Side-chain replacements in a minibinder against a Bacteroides outer membrane insertion C-signal protein

The target was a protein from an unclassified Bacteroides, annotated as an outer membrane insertion C-signal; the sequence used may be only one domain of it.

Target sequence: MKHTLIILLILAGITRIVNAQEPTRSVGVRISFGQDDKSYAGGEFSFQKDVRKIGRRETDIGWWSSSQWDVLKFTSIRQWKFINGKRFNAYGGAGFGAGLVMYPFSQNDWFGTVNLDFGVDYTFGFPIQIAVDWRPEWTVINDFGTPLGYNAGFAVRLSF

Starting binder sequence: SKERRIAEAQVRAAEGASTILDAVNDFRNELQRRHDSGEPISDEDYARLKSEMLGRLAAGAFVIFEALSEIDEVLDQ

Predicted structure:
């Protein structure tokens, strides 16, 4: 496990050096806060790709747990970097999500959301990005919790 | 053609979604099987099964992510 992560980091670094190009993609993890204070288990795999000069697609898949249910959640957001520096970005975006709600020994439910996304990210000279974001989320298909919820996140990603 | 690229990306996205759902179903079915048989699940076994599922979730989501990114690129041309 530990050696695998180190090898992946080295390979990502080599890819950047060989290409001699600005990073256009990233992969990492995002941790979500503020949905259930009693049971924090939210974590996501997170992928990003620049589409144009200021556009970016972010896609996250995660698993949240609480005392009442587990949720598998998929989120995909198209972003616009209204501040697009070499190391620092500030962005807004909109997208959609879907969740599968799993209850112990019972049938599953599902729901769909539309989302806004606001965030900032910083990429170090070694190819690690950190980011914080804030997402208003509206449940628009089926019901789950309140119709409007908020999600704050912190992410660490490898850029390449 | 643009329409073909979008259609092919949509197929790949569906395949990614199937990977995700299969991963979740396989995990839940194994837990159900052990519960029904009275077989205890150690913390180590549970962590291994969940880790395998999470890896498949990431792989499926990555496939969907690439498909959506391809559609973004086609529409931005």
């Amino acid at each position: 496990m530990k050696h695998t992560l180190i090898i992946l980091l080295i390979l990502a670094g080599i890819t950047r050096i060989v290409n001699a190009q600005e990073p256009t993609r990233s992969v990492g993890v995002r941790i979500s806060f503020g949905q259930d204070d009693k049971s924090y288990a939210g974590g996501e795999f997170s992928f990003q790709k620049d589409v144009r000069k200021i556009g970016r697609r972010e896609t996250d898949i995660g698993w949240w747990s609480s005392s009442q249910w587990d949720v598998l959640k998929f989120t995909s957001i198209r972003q616009w970097k209204f501040i697009n520096g070499k190391r620092f970005n500030a962005y807004g975006g909109a997208g959609f999500g879907a969740g599968l709600v799993m209850y112990p020994f019972s049938q599953n439910d599902w729901f769909g959301t539309v989302n806004l996304d606001f965030g900032v990210d910083y990429t170090f000279g070694f190819p690690i990005q950190i980011a914080v974001d804030w997402r208003p989320e509206w449940t628009v298909i089926n019901d789950f919790g309140t119709p409007l919820g908020y999600n704050a996140g912190f992410a660490v990603r490898l850029s390449f | 053609s643009k329409e073909r690229r979008i259609a092919e990306a949509q197929v790949r996205a569906a395949e990614g979604a199937s990977t995700i759902l299969d991963a979740v179903n396989d995990f839940r079915n194994e837990l159900q099987r052990r519960h029904d048989s009275g077989e205890p699940i150690s913390d180590e076994d549970y962590a291994r099964l969940k880790s395998e599922m999470l890896g498949r979730l990431a792989a499926g989501a990555f496939v969907i992510f690439e498909a959506l990114s391809e559609i973004d690129e086609v529409l931005d041309q």

Every structure and binding outcome here came from computation, and nothing was measured.

The first mutant carried V24→I in the binder's first helix, where valine rested against the target's W63. In the model, this replacement appeared to impair binding. Isoleucine lay against the target's L72 and L100 instead, and the binder's L57 lost its own contact with L72. The extra carbon may have disturbed the neighboring packing, and the starting sequence remained the working design.

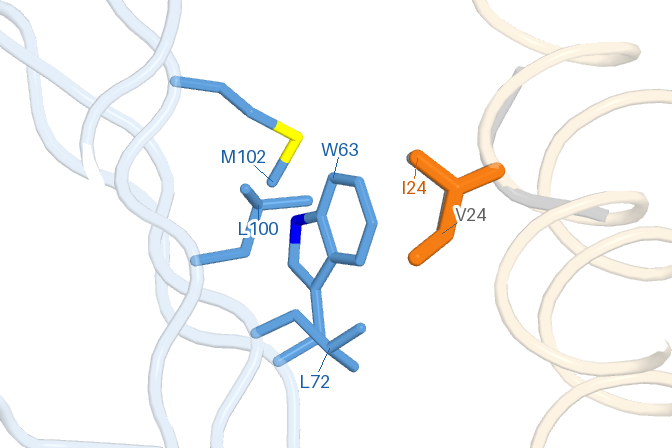
V24→I beside the target's W63, L72, L100 and M102, with the old side chain in gray, the new one in orange and target residues in blue. Only one of the repeated predictions is pictured each time, with dashes for its possible hydrogen bonds; the text goes by what most predictions agree on, which may be fewer bonds.

D76→E changed a residue near the end of the binder's second helix, where aspartate formed salt bridges with the target's R52 and R78. The predicted interface was plausibly more stable afterward. Glutamate kept the bridge to R78, lay against the target's V51 and R52, and exchanged the R52 bridge for a backbone hydrogen bond. Elsewhere, the binder's E52 met the target's K2. One more methylene probably allowed extra packing while preserving the negative charge. This mutant became the working design.

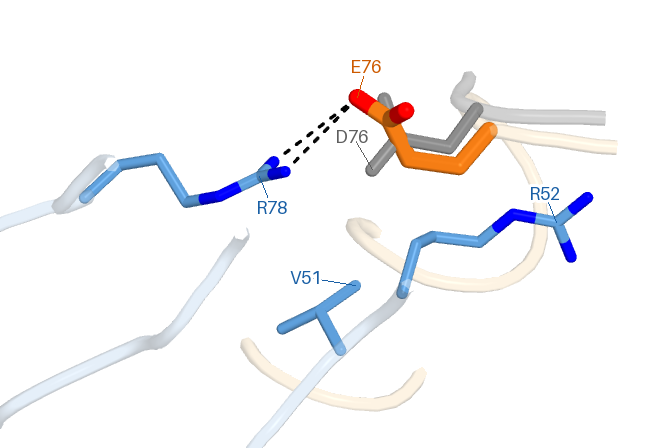
D76→E with the target's V51, R52 and R78.

K50→L replaced a second-helix lysine that lay along the target's W63 and hydrogen-bonded to its S65. With leucine in place, predicted binding was much weaker than for the working design. Leucine made no lasting contact, and the binder's E52, L54 and L68 each lost one. Lysine offers a long hydrocarbon stem with a polar tip, and the shorter, branched leucine apparently could do the job of neither.

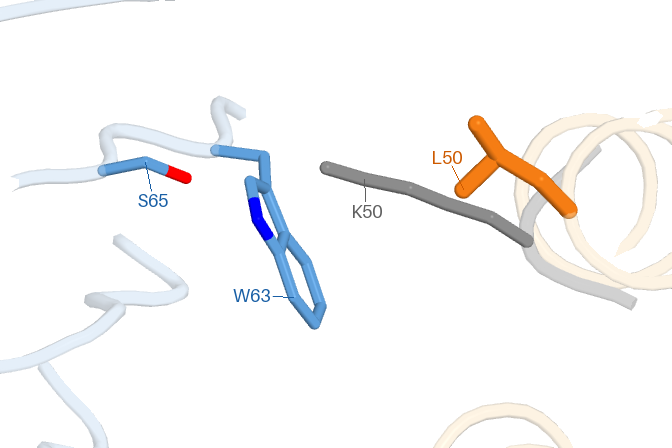
K50→L with the target's W63 and S65.

V24→H returned to the binder's valine, which in the working design only grazed the target's W63, L72, L100 and M102. Under this replacement, computed binding was far worse. The mutant could not be placed on the target with confidence, so its contacts were unknown. A bulky, polar ring may suit this hydrophobic patch poorly; both histidine and isoleucine were larger than valine, and both fared worse.

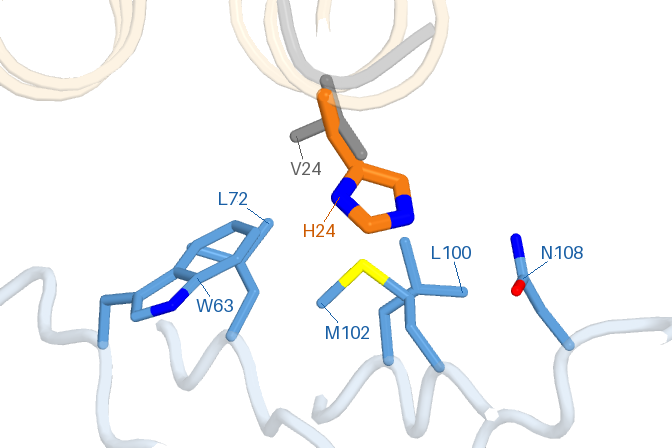
V24→H, laid onto the working design's pose, with the target's W63, L72, L100, M102 and N108.

M53→W altered a second-helix methionine that packed against the target's W63. The modeled association seemed to deteriorate. The new tryptophan only brushed W63, the binder's L54 moved from W63 to the target's F45, and the contact with the target's K2 disappeared. A flexible methionine can mold itself to an aromatic ring, which the rigid indole probably could not do from this position.

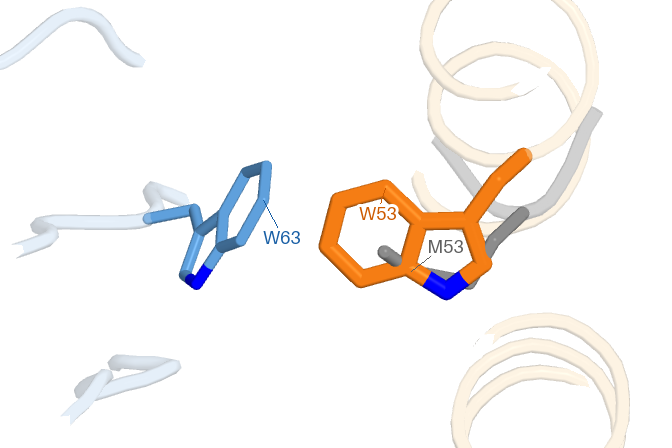
M53→W with the target's W63.

The next mutant carried L57→F, at a second-helix leucine touching the target's W63 and L72. This appeared to impair predicted binding severely. Phenylalanine reached the target's F45, I61, G62 and L72, but the binder shifted. Its R28 lost hydrogen bonds to the target's S106 backbone and N108, and its H35 left the target's F105. The ring probably needed more room than was available, so local contacts came at the expense of distant ones.

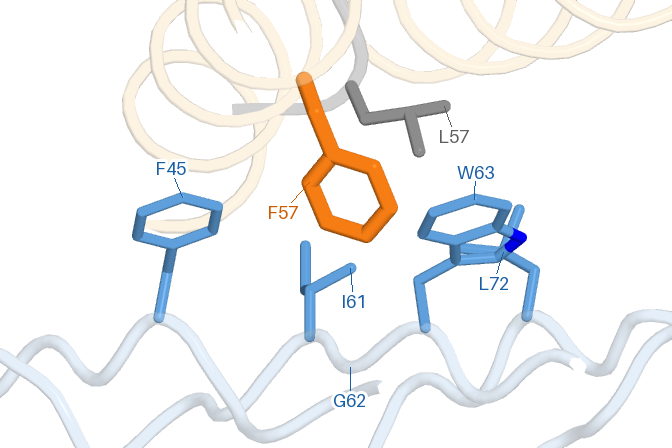
L57→F with the target's F45, I61, G62, W63 and L72.

F62→M replaced a second-helix phenylalanine that packed against the target's F47. The resulting interface was plausibly less stable in the model. Methionine still touched F47, and the binder's V24 regained the target's W63, but the binder's R28, E52 and L54 each lost an interaction. A flexible chain probably supported F47 less well than a broad, flat ring did.

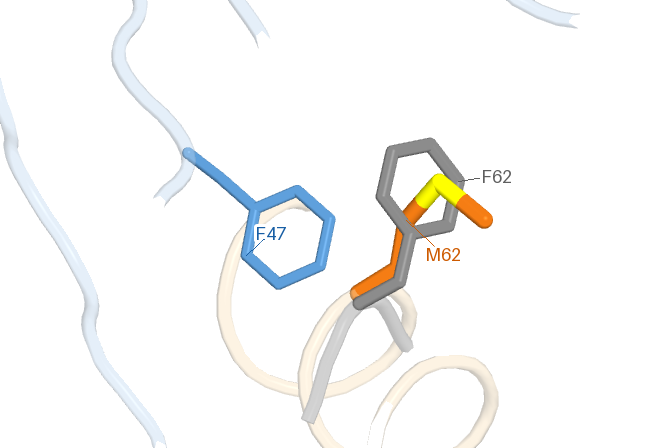
F62→M with the target's F47.

E52→R reversed the charge of a second-helix residue that touched the target's K2. With arginine in place, predicted binding was about the same as for the working design. Arginine found no consistent partner, the binder's L54 moved from the target's W63 to F45, and the binder's R28 and H35 each lost an interaction. The K2 contact presumably contributed little. The working design kept its glutamate.

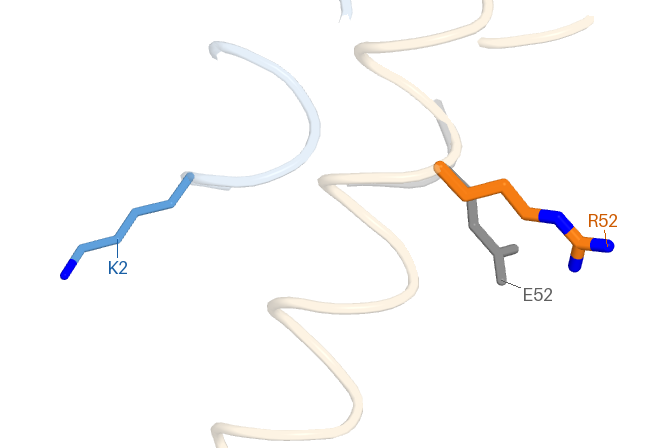
E52→R with the target's K2.

F62→A cut the binder's ring beside the target's F47 down to a methyl group. Computed binding was much worse. Alanine still touched F47, but the binder changed position and lost the same three interactions as with methionine. Phenylalanine, methionine and alanine thus ranked in order of size, suggesting that this position needed bulk, and perhaps aromaticity, to seat the helix.

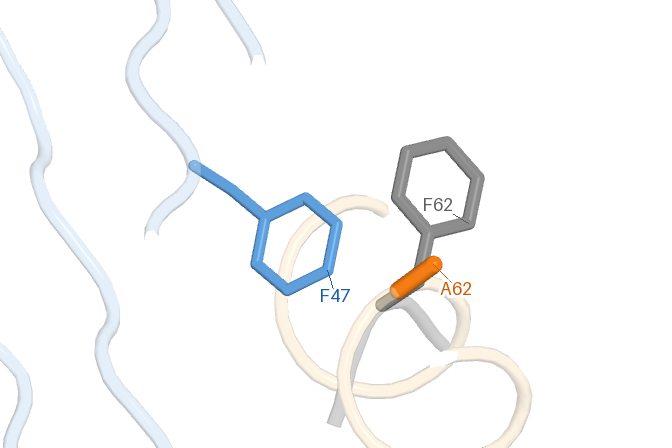
F62→A with the target's F47.

L68→E put an acid in place of a second-helix leucine that lay against the target's R57 and F96. The predicted association seemed to deteriorate sharply. Glutamate gave up that packing and hydrogen-bonded to the target's T59 and S76, without forming a salt bridge to R57. The new bonds probably could not repay the loss of hydrophobic contact and the cost of drawing a charge out of water.

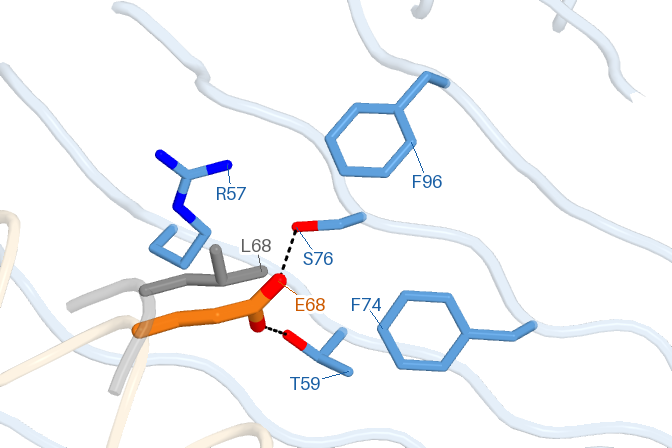
L68→E with the target's R57, T59, F74, S76 and F96.

D72→M replaced a second-helix aspartate that touched the target's V51 and formed salt bridges with its R57 and R78. In the model, this appeared to damage binding badly, and no reliable bound arrangement emerged. Methionine cannot balance the charge of two arginines, so the missing salt bridges were the likely cause.

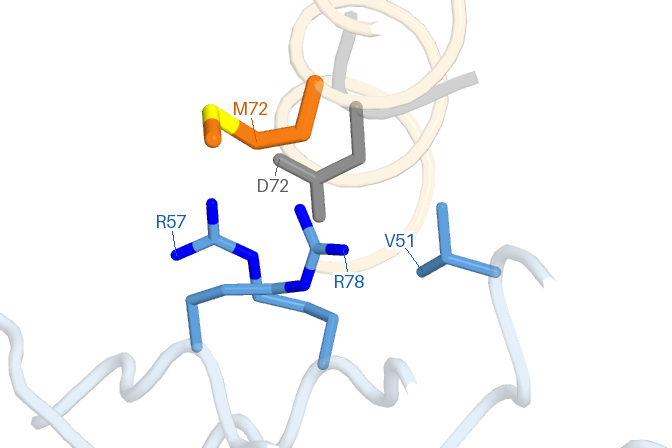
D72→M, laid onto the working design's pose, with the target's V51, R57 and R78.

I64→V removed one carbon from a second-helix residue resting on the target's F74. The computed interface was plausibly less stable. Valine still reached F74, and the binder's V24 touched the target's W63, but the binder's R28, E52 and L54 each lost an interaction. The shorter side chain may have filled the space less snugly, although the contacts did not settle the matter.

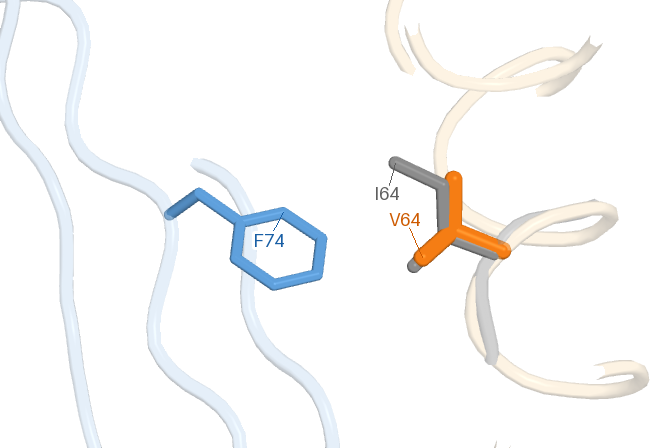
I64→V with the target's F74.

F65→Y added a hydroxyl to a second-helix ring that lay among the target's F47, Q48, K49, R57 and T59. With tyrosine in place, predicted binding was far weaker than for the working design. The model gave no trustworthy placement for this mutant. One possible reading was that the ring already filled the site, leaving no room at its tip.

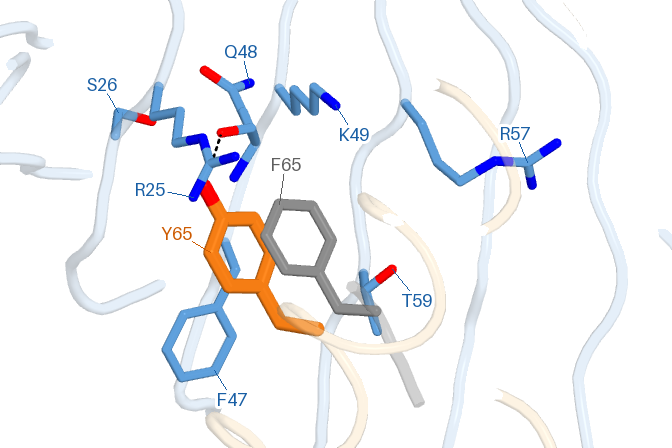
F65→Y with the target's R25, S26, F47, Q48, K49, R57 and T59.

E66→K reversed the charge of a second-helix glutamate that formed a salt bridge with the target's R25. Under this replacement, computed binding was much worse, and the binder's position on the target became uncertain. Lysine presumably turned an attraction into a repulsion. Compared with the harmless reversal at binder position 52, this suggested that a charge mattered most where it had a firm partner.

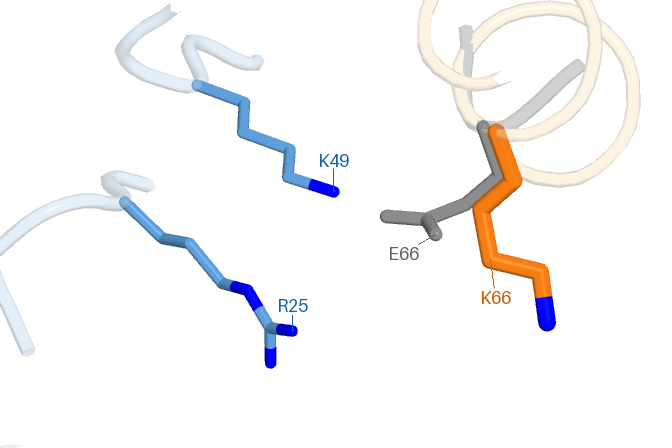
E66→K with the target's R25 and K49.

L57→A shortened the binder's leucine lying against the target's W63 and L72. The modeled association seemed to improve. Alanine kept only the L72 contact, while the binder's R28 lost its hydrogen bond to the target's N108 and the K2 contact vanished. These losses did not explain the gain. However, alanine outperformed leucine, which outperformed phenylalanine, so a small side chain may have let the helix settle more comfortably. The working design now carried D76→E + L57→A.

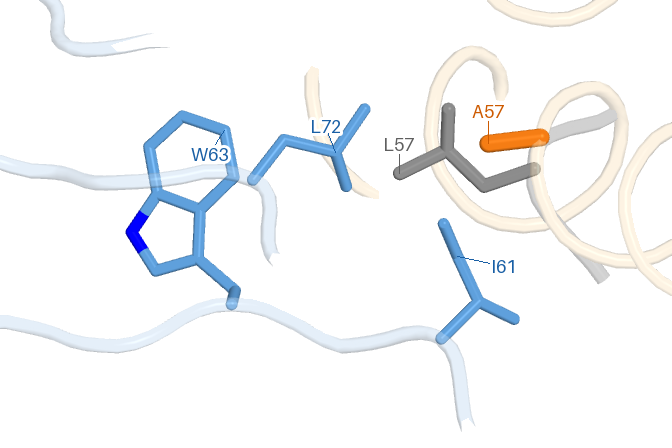
L57→A with the target's I61, W63 and L72.

F65→N put a small amide in place of the binder's ring among the target's F47, Q48, K49, R57 and T59. This appeared to enhance predicted binding. Asparagine still packed against F47, R57 and T59, and it hydrogen-bonded to both the side chain and the backbone of T59. The binder's R28 gained hydrogen bonds to the target's N108 and Y103 backbone, its A61 moved from the target's F74 to F47, and its A57 left the target's L72. Given the tyrosine result, polarity alone seemed insufficient; the site probably favored a short side chain able to pair with T59. The replacement joined the working design.

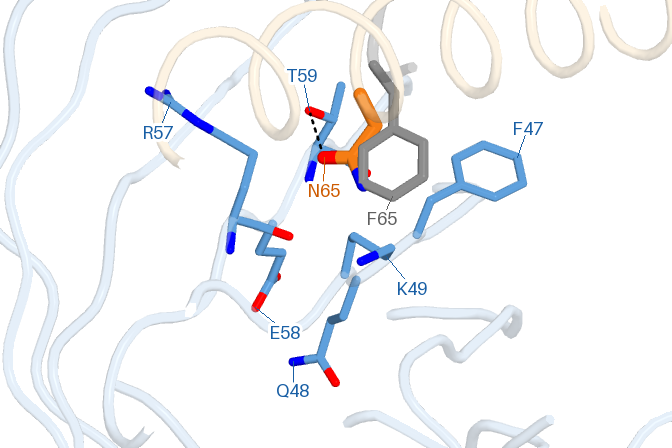
F65→N with the target's F47, Q48, K49, R57, E58 and T59.

H35→I changed a first-helix histidine that rested on F105 in a target loop. The predicted interface was plausibly as stable as before. Isoleucine made no lasting contact, the binder's R28 lost two hydrogen bonds to the target's backbone, and its E76 no longer packed on the target's R52. The binder's M53 and A58 gained contacts with the target's L72 and F47, respectively. Either these changes balanced out or the F105 contact mattered little, and histidine stayed.

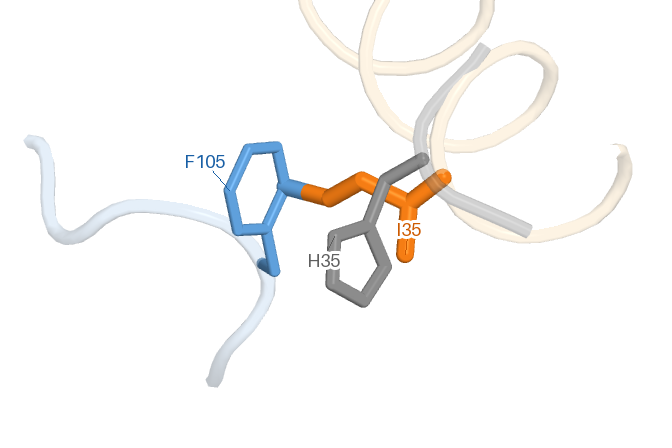
H35→I with the target's F105.

I20→L exchanged one isomer for another at a first-helix position touching the target's I61. With leucine in place, computed binding was about the same as for the working design. Leucine kept the I61 contact, and the binder's F27, R28 and A58 gained packing with the target's M102, N108 and F47, respectively. Hydrophobic volume seemed to matter more here than branching, and the replacement was not carried forward.

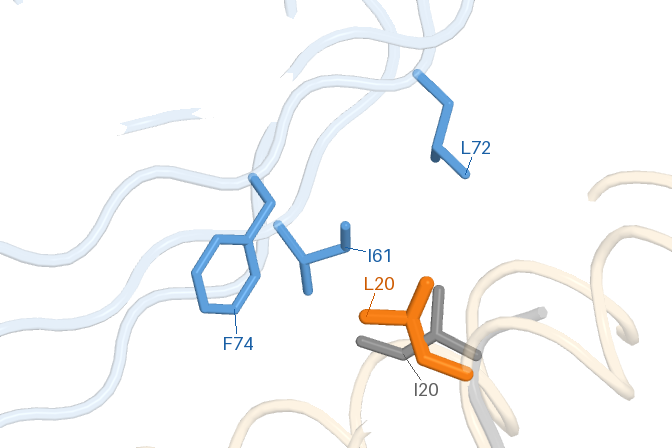
I20→L with the target's I61, L72 and F74.

The best design overall carried L57→A + F65→N + D76→E. Its interface was modeled with confidence, and its predicted binding was far better than that of the starting design.

Final binder sequence: SKERRIAEAQVRAAEGASTILDAVNDFRNELQRRHDSGEPISDEDYARLKSEMLGRAAAGAFVINEALSEIDEVLEQ

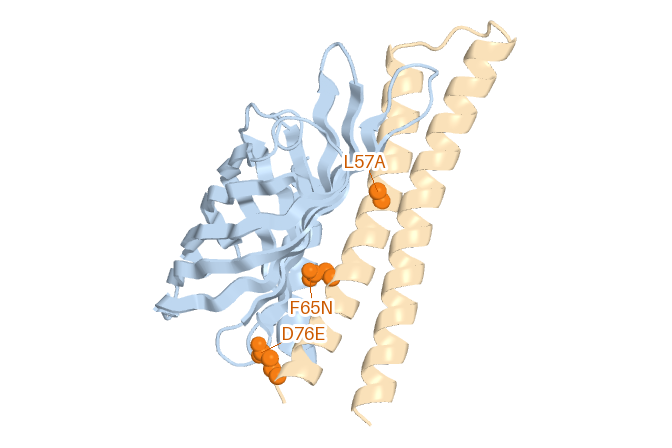
The whole final complex, with the target in pale blue, the binder in pale orange and the side chains that differ from the start as orange spheres.

Taken together, the predictions favored a binder whose second helix matched two kinds of target surface. Along the hydrophobic strands, they favored the binder's F62 against the target's F47, I64 against F74, and L68 against F96 and the stem of R57, with the flexible K50 and M53 lying on the target's W63. Against the basic patch, they favored acids: the binder's E66 for the target's R25, D72 for R57, and the longer E76 for R78. Two binder positions did best with smaller residues, alanine at 57 and asparagine at 65, the latter hydrogen-bonding to the target's T59. Binder positions 20, 35 and 52 tolerated the one alternative tried at each.

The predictions disfavored adding bulk at binder positions 24, 53, 57 and 65, trimming 62 or 64, replacing the lysine at 50 with leucine, placing an acid at 68, and giving up the negative charge at 66 or 72. Throughout, a side chain's fit to its site appeared to matter more than how many target residues it touched.